Substitutions in an antibody against a Pseudoxanthomonas monooxygenase

The target is antibiotic biosynthesis monooxygenase from Pseudoxanthomonas: MRSVLAFNGHTVTSGPRTFGFGTKDFPPMYLPVAPLSTTYSYGLATFIKVHAGARDAFVEVLSEVASVACQSPGCLEYIISRVPNDPDGVFVTEFWRNFDDQRGALQLPAITALIERCAPLIDYYDQKPLEPVA

The starting antibody Fv, numbered sequentially along each chain, is: VH: DVKLVESGGGLVKLGGSLKLSCAASGFDLDDNLMSWVRQTPEKRLELVAVILNLFALIYYPDTVKGRFTISRDNAQNTLYLQMSSLKSEDTALYYCARSLGYGIWAPGYWGQGTTLTVSS VL: DVVMTQTPLSLPVSLGDQASISCRSSQSLLDKYSGNNLHWYLQKPGQSPKLLIYKVSNRFSGVPDRFSGSGSGTDFTLKISRVEAEDLGVYFCSQAFNLSITFGGGTKLEIK

This is the structural model for those sequences.
């Protein structure tokens, strides 16, 4: 059975949540199951270039976005990384149960307010949708 | 070549509804900040809605919030504005616009517009 | 919302004149990282607005060098060194500091 605590900016929840009580209802096959690719049906990888010197300010605001977004039941991971050897580069990796959950979570008023604080800091971005397989 | 073509304007009664379309070509909608900007009969320019795929970001000014909905269909490369509870002050020429890009949110490319007239 | 105030409302000129249009914002448009988020548009009669200058002083593609912009913070100016017939129309300033984009009321450049 896997630990449910998040590690390395990655949180995965799999396996059954319900246990039967009583010895007849406790199958001997409660071994950990392999992670299922169907746990994540939608991923998103985003490179963001900020204006010179803006990275720390941007990461601070975006970290609040990540915290709010992953209170949503559909958010499985929202990881913000500095790009090594690019002082203005930020990379965002998201994994969601499905596309609609991602869209709904990021349209919350609290997230919109935080993103308005990010807007002046962004120079450009490049975003790629992902279909997780493992 | 960037091209934006608005359609769907017309005459609508107070409290009515109408959906505007903007067909985009020469770029992908989902890679760009898109907006609706209207020009009133007094020739003032007013932002109506913004959509940006980054962070699933949508913005409405208070004058239209709750009444207007911006959306996009990436497969058809088409932007929409669903308008409801229309008021006389919504009478305007509605432009579809794309940001300049490269860290600049300002509308850089504009369509020719489609006219909405709201009558009592 | 950031209020944008343009002066004058009408600017009559003769061809070849210099022209100067003022734009004032109710809040500073200067961001520590992105600079001043002030832009200029020209709308010729019967046409949609077209971007002329972005971030105060950068001419958009195809814009002649007789157009120049200056200013910072709350006070900005568009100058046309030698007005030509194709320059006539309505000029708008705009702020795009964030997603709450607002426009000035316009300045009509017209023949005396």
């Amino acid at each position: 059975m896997r630990s449910v605590l998040a590690f390395n900016g990655h949180t995965v929840t799999s396996g059954p949540r319900t246990f039967g009580f009583g010895t007849k209802d406790f199958p001997p096959m409660y071994l950990p199951v392999a992670p299922l690719s169907t746990t994540y049906s939608y991923g998103l990888a985003t490179f963001i270039k900020v204006h010179a010197g803006a990275r720390d300010a941007f990461v601070e605001v975006l970290s609040e976005v990540a915290s709010v977004a992953c209170q949503s039941p559909g958010c499985l991971e929202y990881i913000i990384s500095r790009v090594p050897n690019d002082p203005d580069g930020v990379f965002v990796t998201e994994f969601w149960r499905n596309f609609d959950d991602q869209r709904g979570a990021l349209q919350l008023p609290a997230i919109t307010a935080l993103i308005e604080r990010c807007a002046p800091l962004i120079d450009y971005y490049d975003q790629k949708p992902l279909e997780p397989v493992a | 070549d960037v091209k934006l073509v608005e359609s769907g304007g017309g005459l609508v009664k107070l409290g009515g509804s109408l959906k505007l379309s903007c067909a985009a070509s020469g770029f992908d909608l989902d890679d760009n900040l898109m907006s609706w900007v209207r020009q009133t009969p007094e020739k003032r320019l007013e932002l109506v809605a913004v959509i940006l795929n980054l962070f699933a970001l949508i913005y409405y000014p208070d004058t239209v919030k709750g009444r207007f909905t911006i959306s996009r269909d990436n497969a058809q490369n088409t932007l929409y504005l669903q308008m409801s509870s229309l008021k006389s002050e919504d009478t305007a020429l509605y432009y579809c616009a794309r940001s300049l890009g490269y860290g600049i949110w300002a509308p850089g490319y504009w369509g020719q517009g489609t006219t909405l007239t709201v009558s009592s | 919302d950031v209020v944008m105030t343009q002066t004058p409302l009408s600017l009559p000129v003769s061809l070849g004149d210099q022209a100067s249009i003022s734009c004032r914002s109710s809040q500073s448009l200067l961001d520590k990282y992105s600079g001043n988020n002030l832009h200029w548009y020209l709308q010729k009669p019967g046409q949609s607005p077209k971007l002329l200058i972005y971030k105060v002083s950068n001419r958009f593609s195809g814009v002649p060098d007789r157009f120049s912009g200056s200013g910072s913070g709350t006070d900005f100016t568009l100058k046309i060194s030698r007005v030509e017939a194709e320059d006539l129309g309505v000029y708008f300033c705009s702020q795009a500091f964030n997603l709450s984009i607002t426009f000035g009321g316009g300045t009509k450049l017209e023949i005396k």

All structures and outcomes here are predictions from a structural model, and none has been verified by experiment.

The first design combines H:F55G, H:S99A and H:G101D (H: and L: mark the heavy and light chains, and target residues have no prefix). In the starting antibody, H:F55 rests against L62 and I115, while the other two make no steady contact. The predicted effect is strongly negative, and the antibody can no longer be placed reliably on the target. Stripping an aromatic ring from a hydrophobic patch is a plausible cause, though the three substitutions cannot be separated.

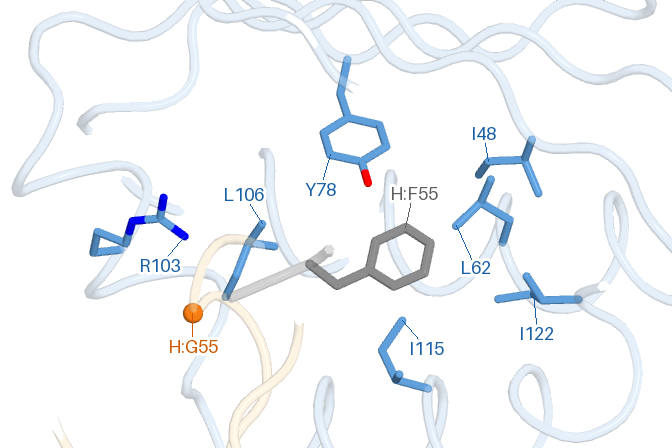
H:F55G, overlaid on the earlier pose near L62, L106 and I115, with the old residue gray, the new one orange and the target's residues blue. In every panel, a dashed line is a polar contact in that particular model; the discussion ignores those that don't recur across predictions.

The best design so far, called the parent, is still the starting antibody. It next receives H:G101R, at a CDR-H3 glycine with no steady target contact. Predicted binding is stronger, and this design becomes the parent. The arginine finds no steady partner either, but H:N53 gains a backbone hydrogen bond with R103, H:F55 reaches I122 and H:Y102 meets Y124, while L:D31 leaves P120. The benefit may be indirect, with the loss of a flexible glycine settling the loop.

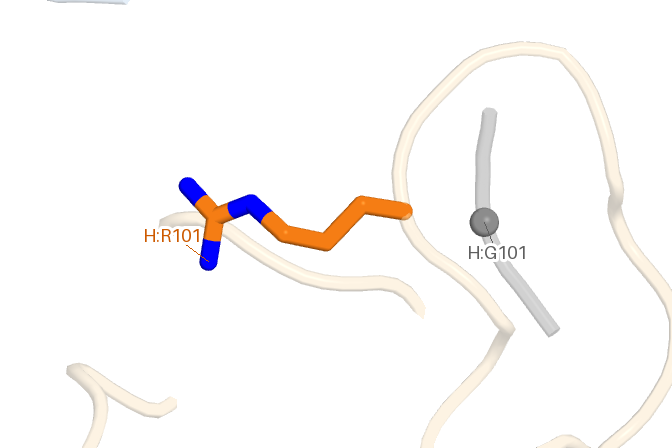
H:G101R, with no target residue near enough to show.

H:D31N changes a CDR-H1 aspartate that only grazes Y125 and Q127. The design is superior by the score and is carried forward. The antibody shifts, and the asparagine lies against Y125 and D126, hydrogen bonding to D126 and the backbone of Q127. H:R101 now reaches D123 and Y124. An amide probably suits this spot because it can donate hydrogen bonds and brings no negative charge toward D126.

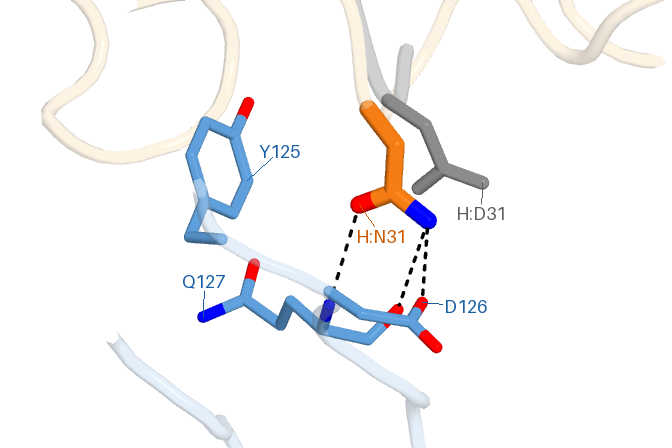
H:D31N beside Y125, D126 and Q127, with the earlier antibody overlaid on the new pose.

H:N31L replaces that hydrogen-bonding asparagine with a nonpolar side chain of similar size. Predicted binding is much weaker, so the asparagine stays. In a shifted pose, the leucine only skims Y125, D126 and Q127, and both H:L52 and H:R101 lose packing. In this parent, the position seems to need a neutral polar group.

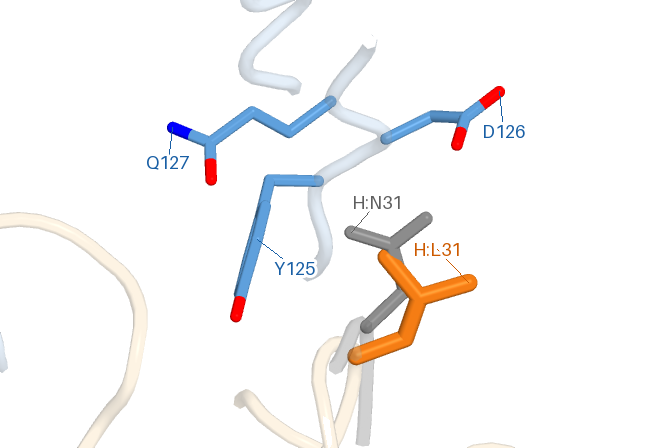
H:N31L beside Y125, D126 and Q127.

L:G35P puts proline at a CDR-L1 glycine that has no steady contact. The predicted effect is negative, and the parent is unchanged. The proline also stays clear of the target, yet H:N31 loses its packing with Y125 and H:R101 with D123. No local contact explains this, although a stiffer loop might alter how the antibody sits.

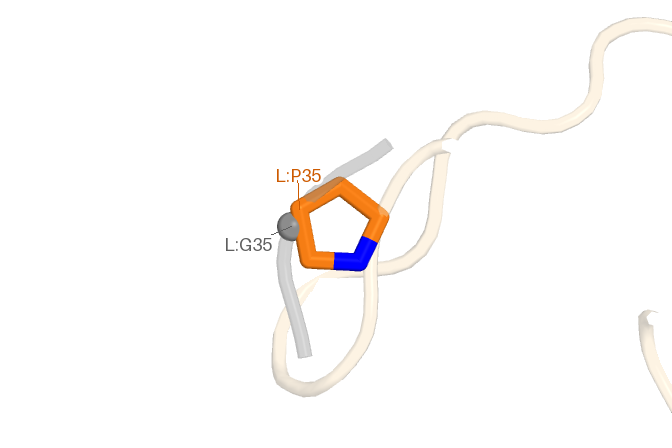
L:G35P, with no target residue close enough to appear.

The next design joins L:G35P with H:G103S and L:L99N. H:G103 shares a backbone hydrogen bond with D123, while neither light-chain residue has a steady contact. Predicted binding is stronger, and all three substitutions enter the parent. The pose moves, and L:N99 hydrogen bonds to the backbone of E116 and leans on P120. H:R101 forms a salt bridge with D126, H:F55 regains L62 and H:Y102 regains Y124. In exchange, H:S103 only brushes D123 and Y124, and H:N31 loses its hydrogen bonds to D126 and Q127. The new polar contact in CDR-L3 may help, but no substitution can take sole credit. A proline that hurts alone can evidently belong to a favorable combination.

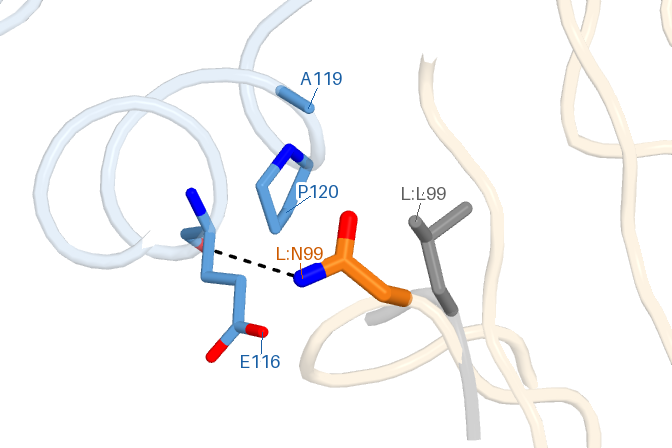
L:L99N near E116, A119 and P120, with the earlier antibody overlaid on the new pose.

H:D30I alters a CDR-H1 aspartate in glancing contact with Y125. The predicted effect is neutral, and the parent is kept. Isoleucine touches Y125 just as lightly, suggesting that the position is too peripheral for its chemistry to matter much.

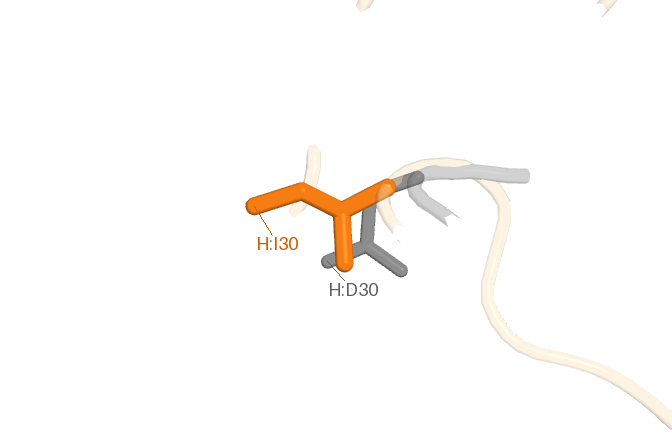
H:D30I, with no target residue within drawing range.

H:F55R, L:N37D and L:N98R introduce three charges together. H:F55 sits against L62 and I115, while L:N37 grazes H51 and L:N98 grazes P120. By the score, the design is far inferior, and it is dropped. No reliable complex emerges, so its contacts cannot be read. Arginine probably fits the hydrophobic patch poorly, though the light-chain substitutions may share the blame.

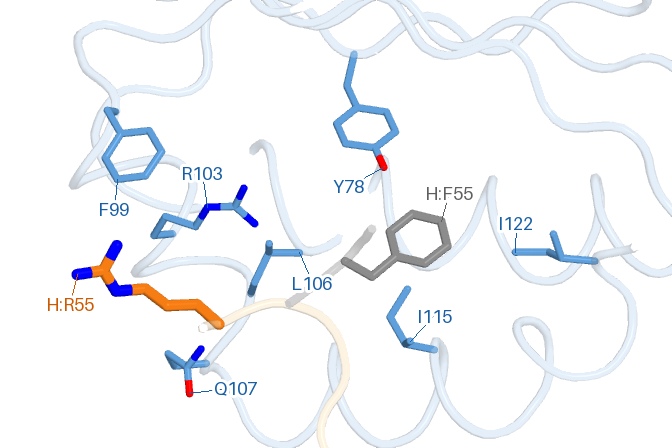
H:F55R, overlaid on the parent's pose near R103, L106, I115 and I122.

L:S34Q lengthens a CDR-L1 serine that has no steady contact in the parent. Predicted binding is about the same, and the serine stays. The glutamine reaches P120, H:L57 meets A119 and H:N31 recovers its bond to the Q127 backbone, while L:Y33 loses G53. The added contacts apparently bring little net benefit.

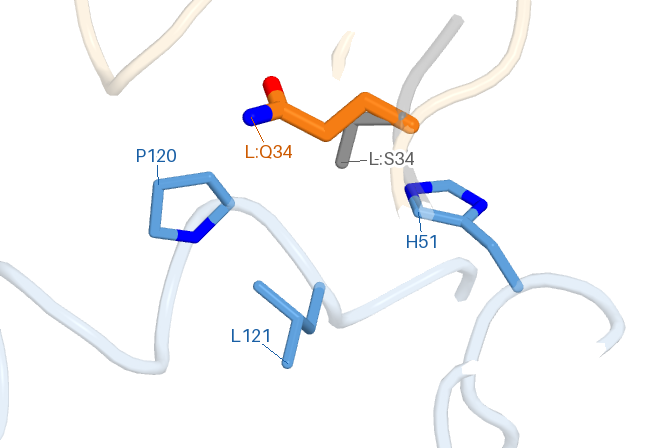
L:S34Q near H51, P120 and L121.

Another design combines H:L57M, H:I104Y and L:S34I. H:L57 lightly touches I115 and A119, and L:S34 has no steady partner. H:I104, in CDR-H3, nestles against I122, D123 and Y124 and bonds backbone to backbone with D123. The predicted effect is strongly negative, so none is kept. H:M57 settles against I115 and A119, and L:I34 against H51 and P120, but H:Y104 retains only a faint contact with D123. H:W105 loses its hold on A119, and the H:R101 salt bridge breaks. The likeliest explanation is that tyrosine is too bulky here and displaces the loop, though this design does not isolate it.

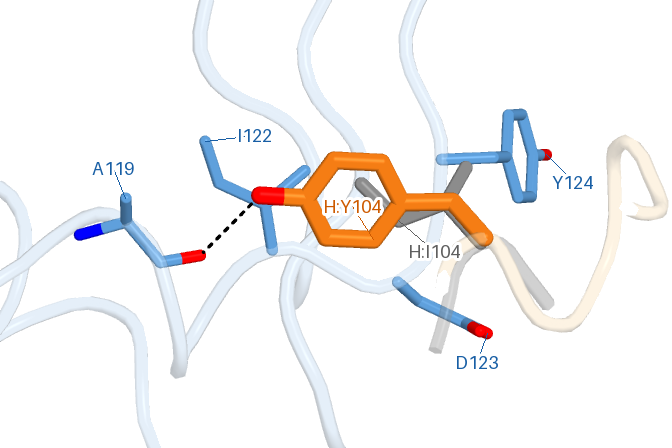
H:I104Y among A119, I122, D123 and Y124.

H:D30T, H:Y102H and L:Y33A come next. H:D30 grazes Y125, H:Y102 lies against Y124, and L:Y33 covers G53, A54, A57 and L121. The design is level with the parent by the score and does not replace it. Threonine still grazes Y125 and histidine keeps the Y124 contact, while alanine scarcely reaches P120 and L121. The broad contact of L:Y33 may be worth less than it appears, unless the other substitutions offset its loss.

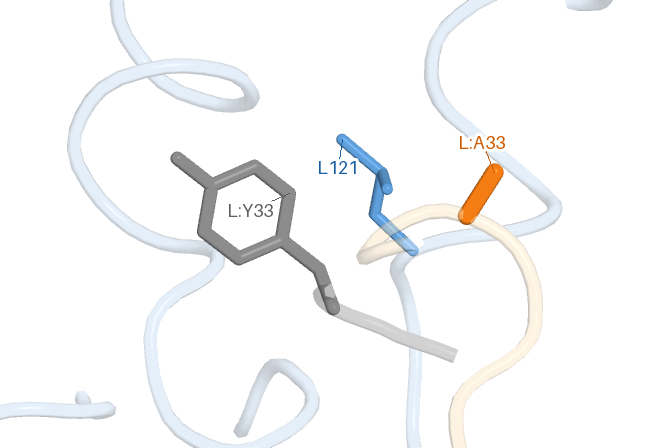
L:Y33A beside L121, with the parent overlaid on the new pose.

H:I104E changes only the isoleucine that fits against I122, D123 and Y124. Predicted binding is far weaker, and the parent stands. The glutamate lies near the like charge of D123, without the earlier packing or backbone bond. The pose shifts, and although H:N31 and H:N53 gain hydrogen bonds, the H:R101 salt bridge is lost. Repulsion and lost nonpolar contact probably both contribute.

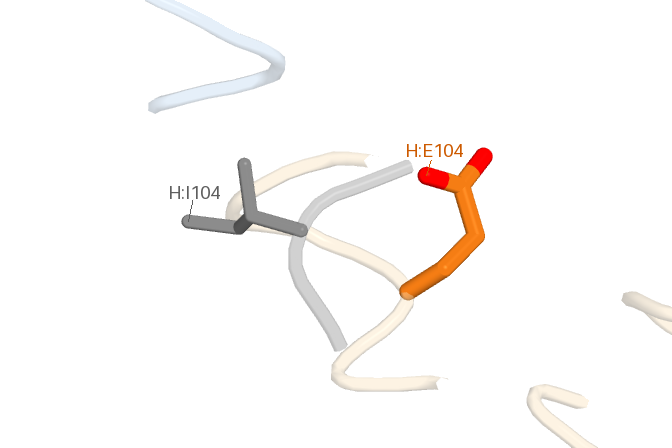
H:I104E, with the parent overlaid on the new pose and no target residue drawn.

L:N98Q extends a CDR-L3 asparagine that just brushes P120. The predicted effect is negligible, and the substitution is not adopted. The glutamine rests on E116, L:K32 gains contact with A57 and a salt bridge with E60, and H:S103 bonds to the D123 backbone. Meanwhile, H:W105 loses its bond to I122, and L:Y33 leaves G53 and A54. These gains and losses appear to cancel.

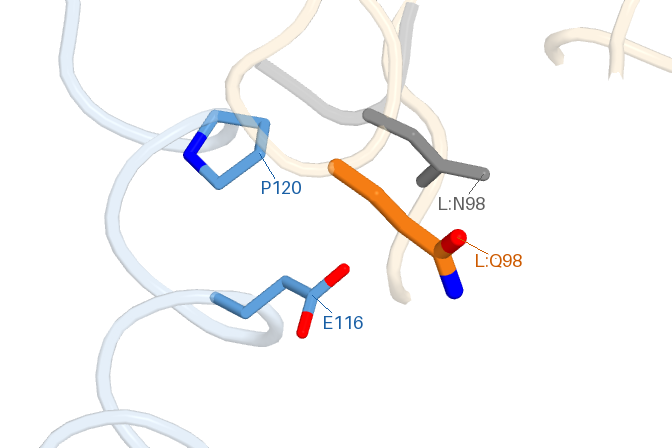
L:N98Q next to E116 and P120.

H:R101Y replaces the arginine that bonds to the Y125 backbone and pairs with D126. Predicted binding is essentially unchanged, and the arginine is retained. The tyrosine only skims Y124, Y125 and D126, while H:I104 gains contact with Y125. The salt bridge therefore seems dispensable, which fits the idea that the earlier gain here comes from replacing glycine.

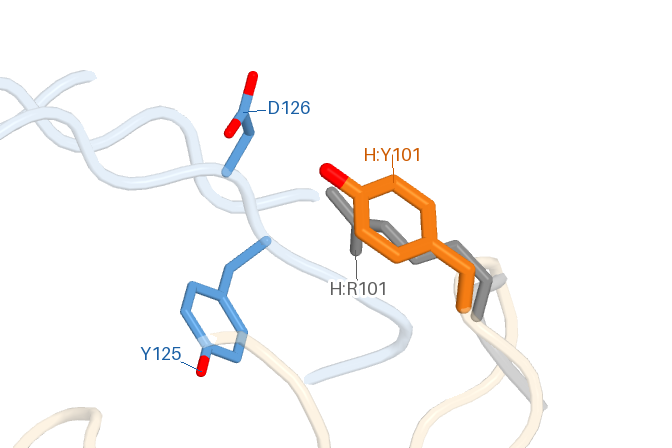
H:R101Y next to Y125 and D126.

H:L52I, L:Y33W and L:N37Y are made together. H:L52 lies against Y125, L:Y33 spans G53, A54, A57 and L121, and L:N37 grazes H51. The design is inferior by the score and is set aside. L:Y37 gains a hydrogen bond to the I122 backbone, but H:I52 hardly reaches Y125, L:W33 keeps only L121, and the H:R101 salt bridge disappears. The new shapes may fit less closely, though no single substitution can be blamed.

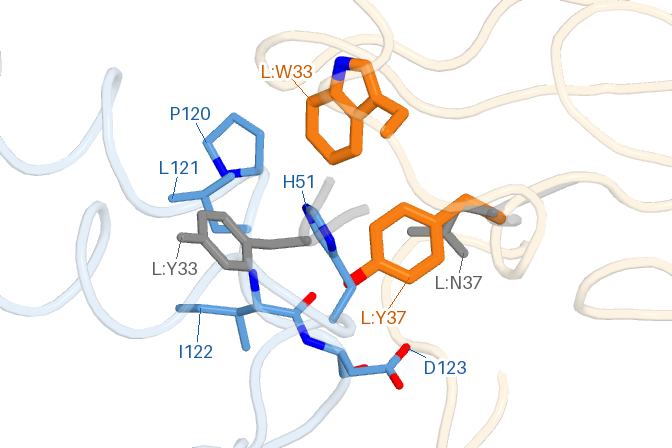
L:Y33W and L:N37Y near H51, L121 and I122, with the parent overlaid on the new pose.

The best design overall carries H:D31N, H:G101R, H:G103S, L:G35P and L:L99N, and its predicted binding is much stronger than that of the starting antibody. Its sequence is: VH: DVKLVESGGGLVKLGGSLKLSCAASGFDLDNNLMSWVRQTPEKRLELVAVILNLFALIYYPDTVKGRFTISRDNAQNTLYLQMSSLKSEDTALYYCARSLRYSIWAPGYWGQGTTLTVSS VL: DVVMTQTPLSLPVSLGDQASISCRSSQSLLDKYSPNNLHWYLQKPGQSPKLLIYKVSNRFSGVPDRFSGSGSGTDFTLKISRVEAEDLGVYFCSQAFNNSITFGGGTKLEIK

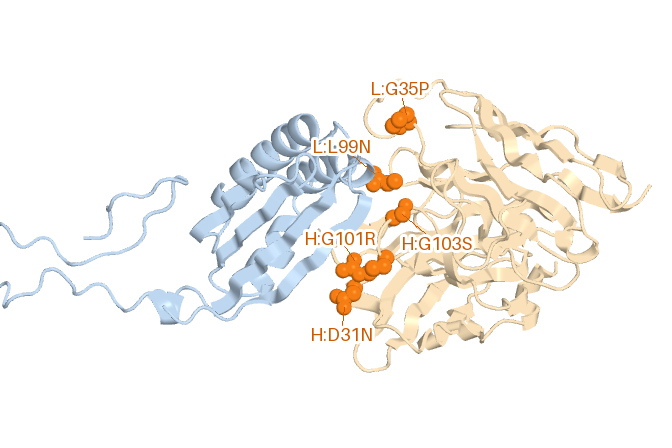
The whole final complex, with the target pale blue, the antibody pale orange and the substituted side chains as orange spheres.

The predictions favor a binder that follows the target from E116 to D126, combining close packing with hydrogen bonds to its backbone. The clearest preference is for a compact hydrophobic residue at H:I104. Beside it, H:W105 covers A119 and P120 and bonds to the backbone, while the amide of L:N99 reaches the backbone of E116. In CDR-H2, the favored arrangement has an aromatic H:F55 against L62 and I115, a small H:A56 against L106, and H:L52 and H:L54 against Y125, though none of these is tested alone.

At H:31, the predictions prefer asparagine to aspartate or leucine, although its hydrogen bonds depend on the pose. At H:101, arginine outperforms glycine, and tyrosine serves about as well as arginine. H:30, L:34 and L:98 each tolerate a substitution without benefit. The changes to avoid are negative charge near D123 or D126 and, on the evidence of combined substitutions, a bulky ring at H:104 or the loss of the ring at H:55.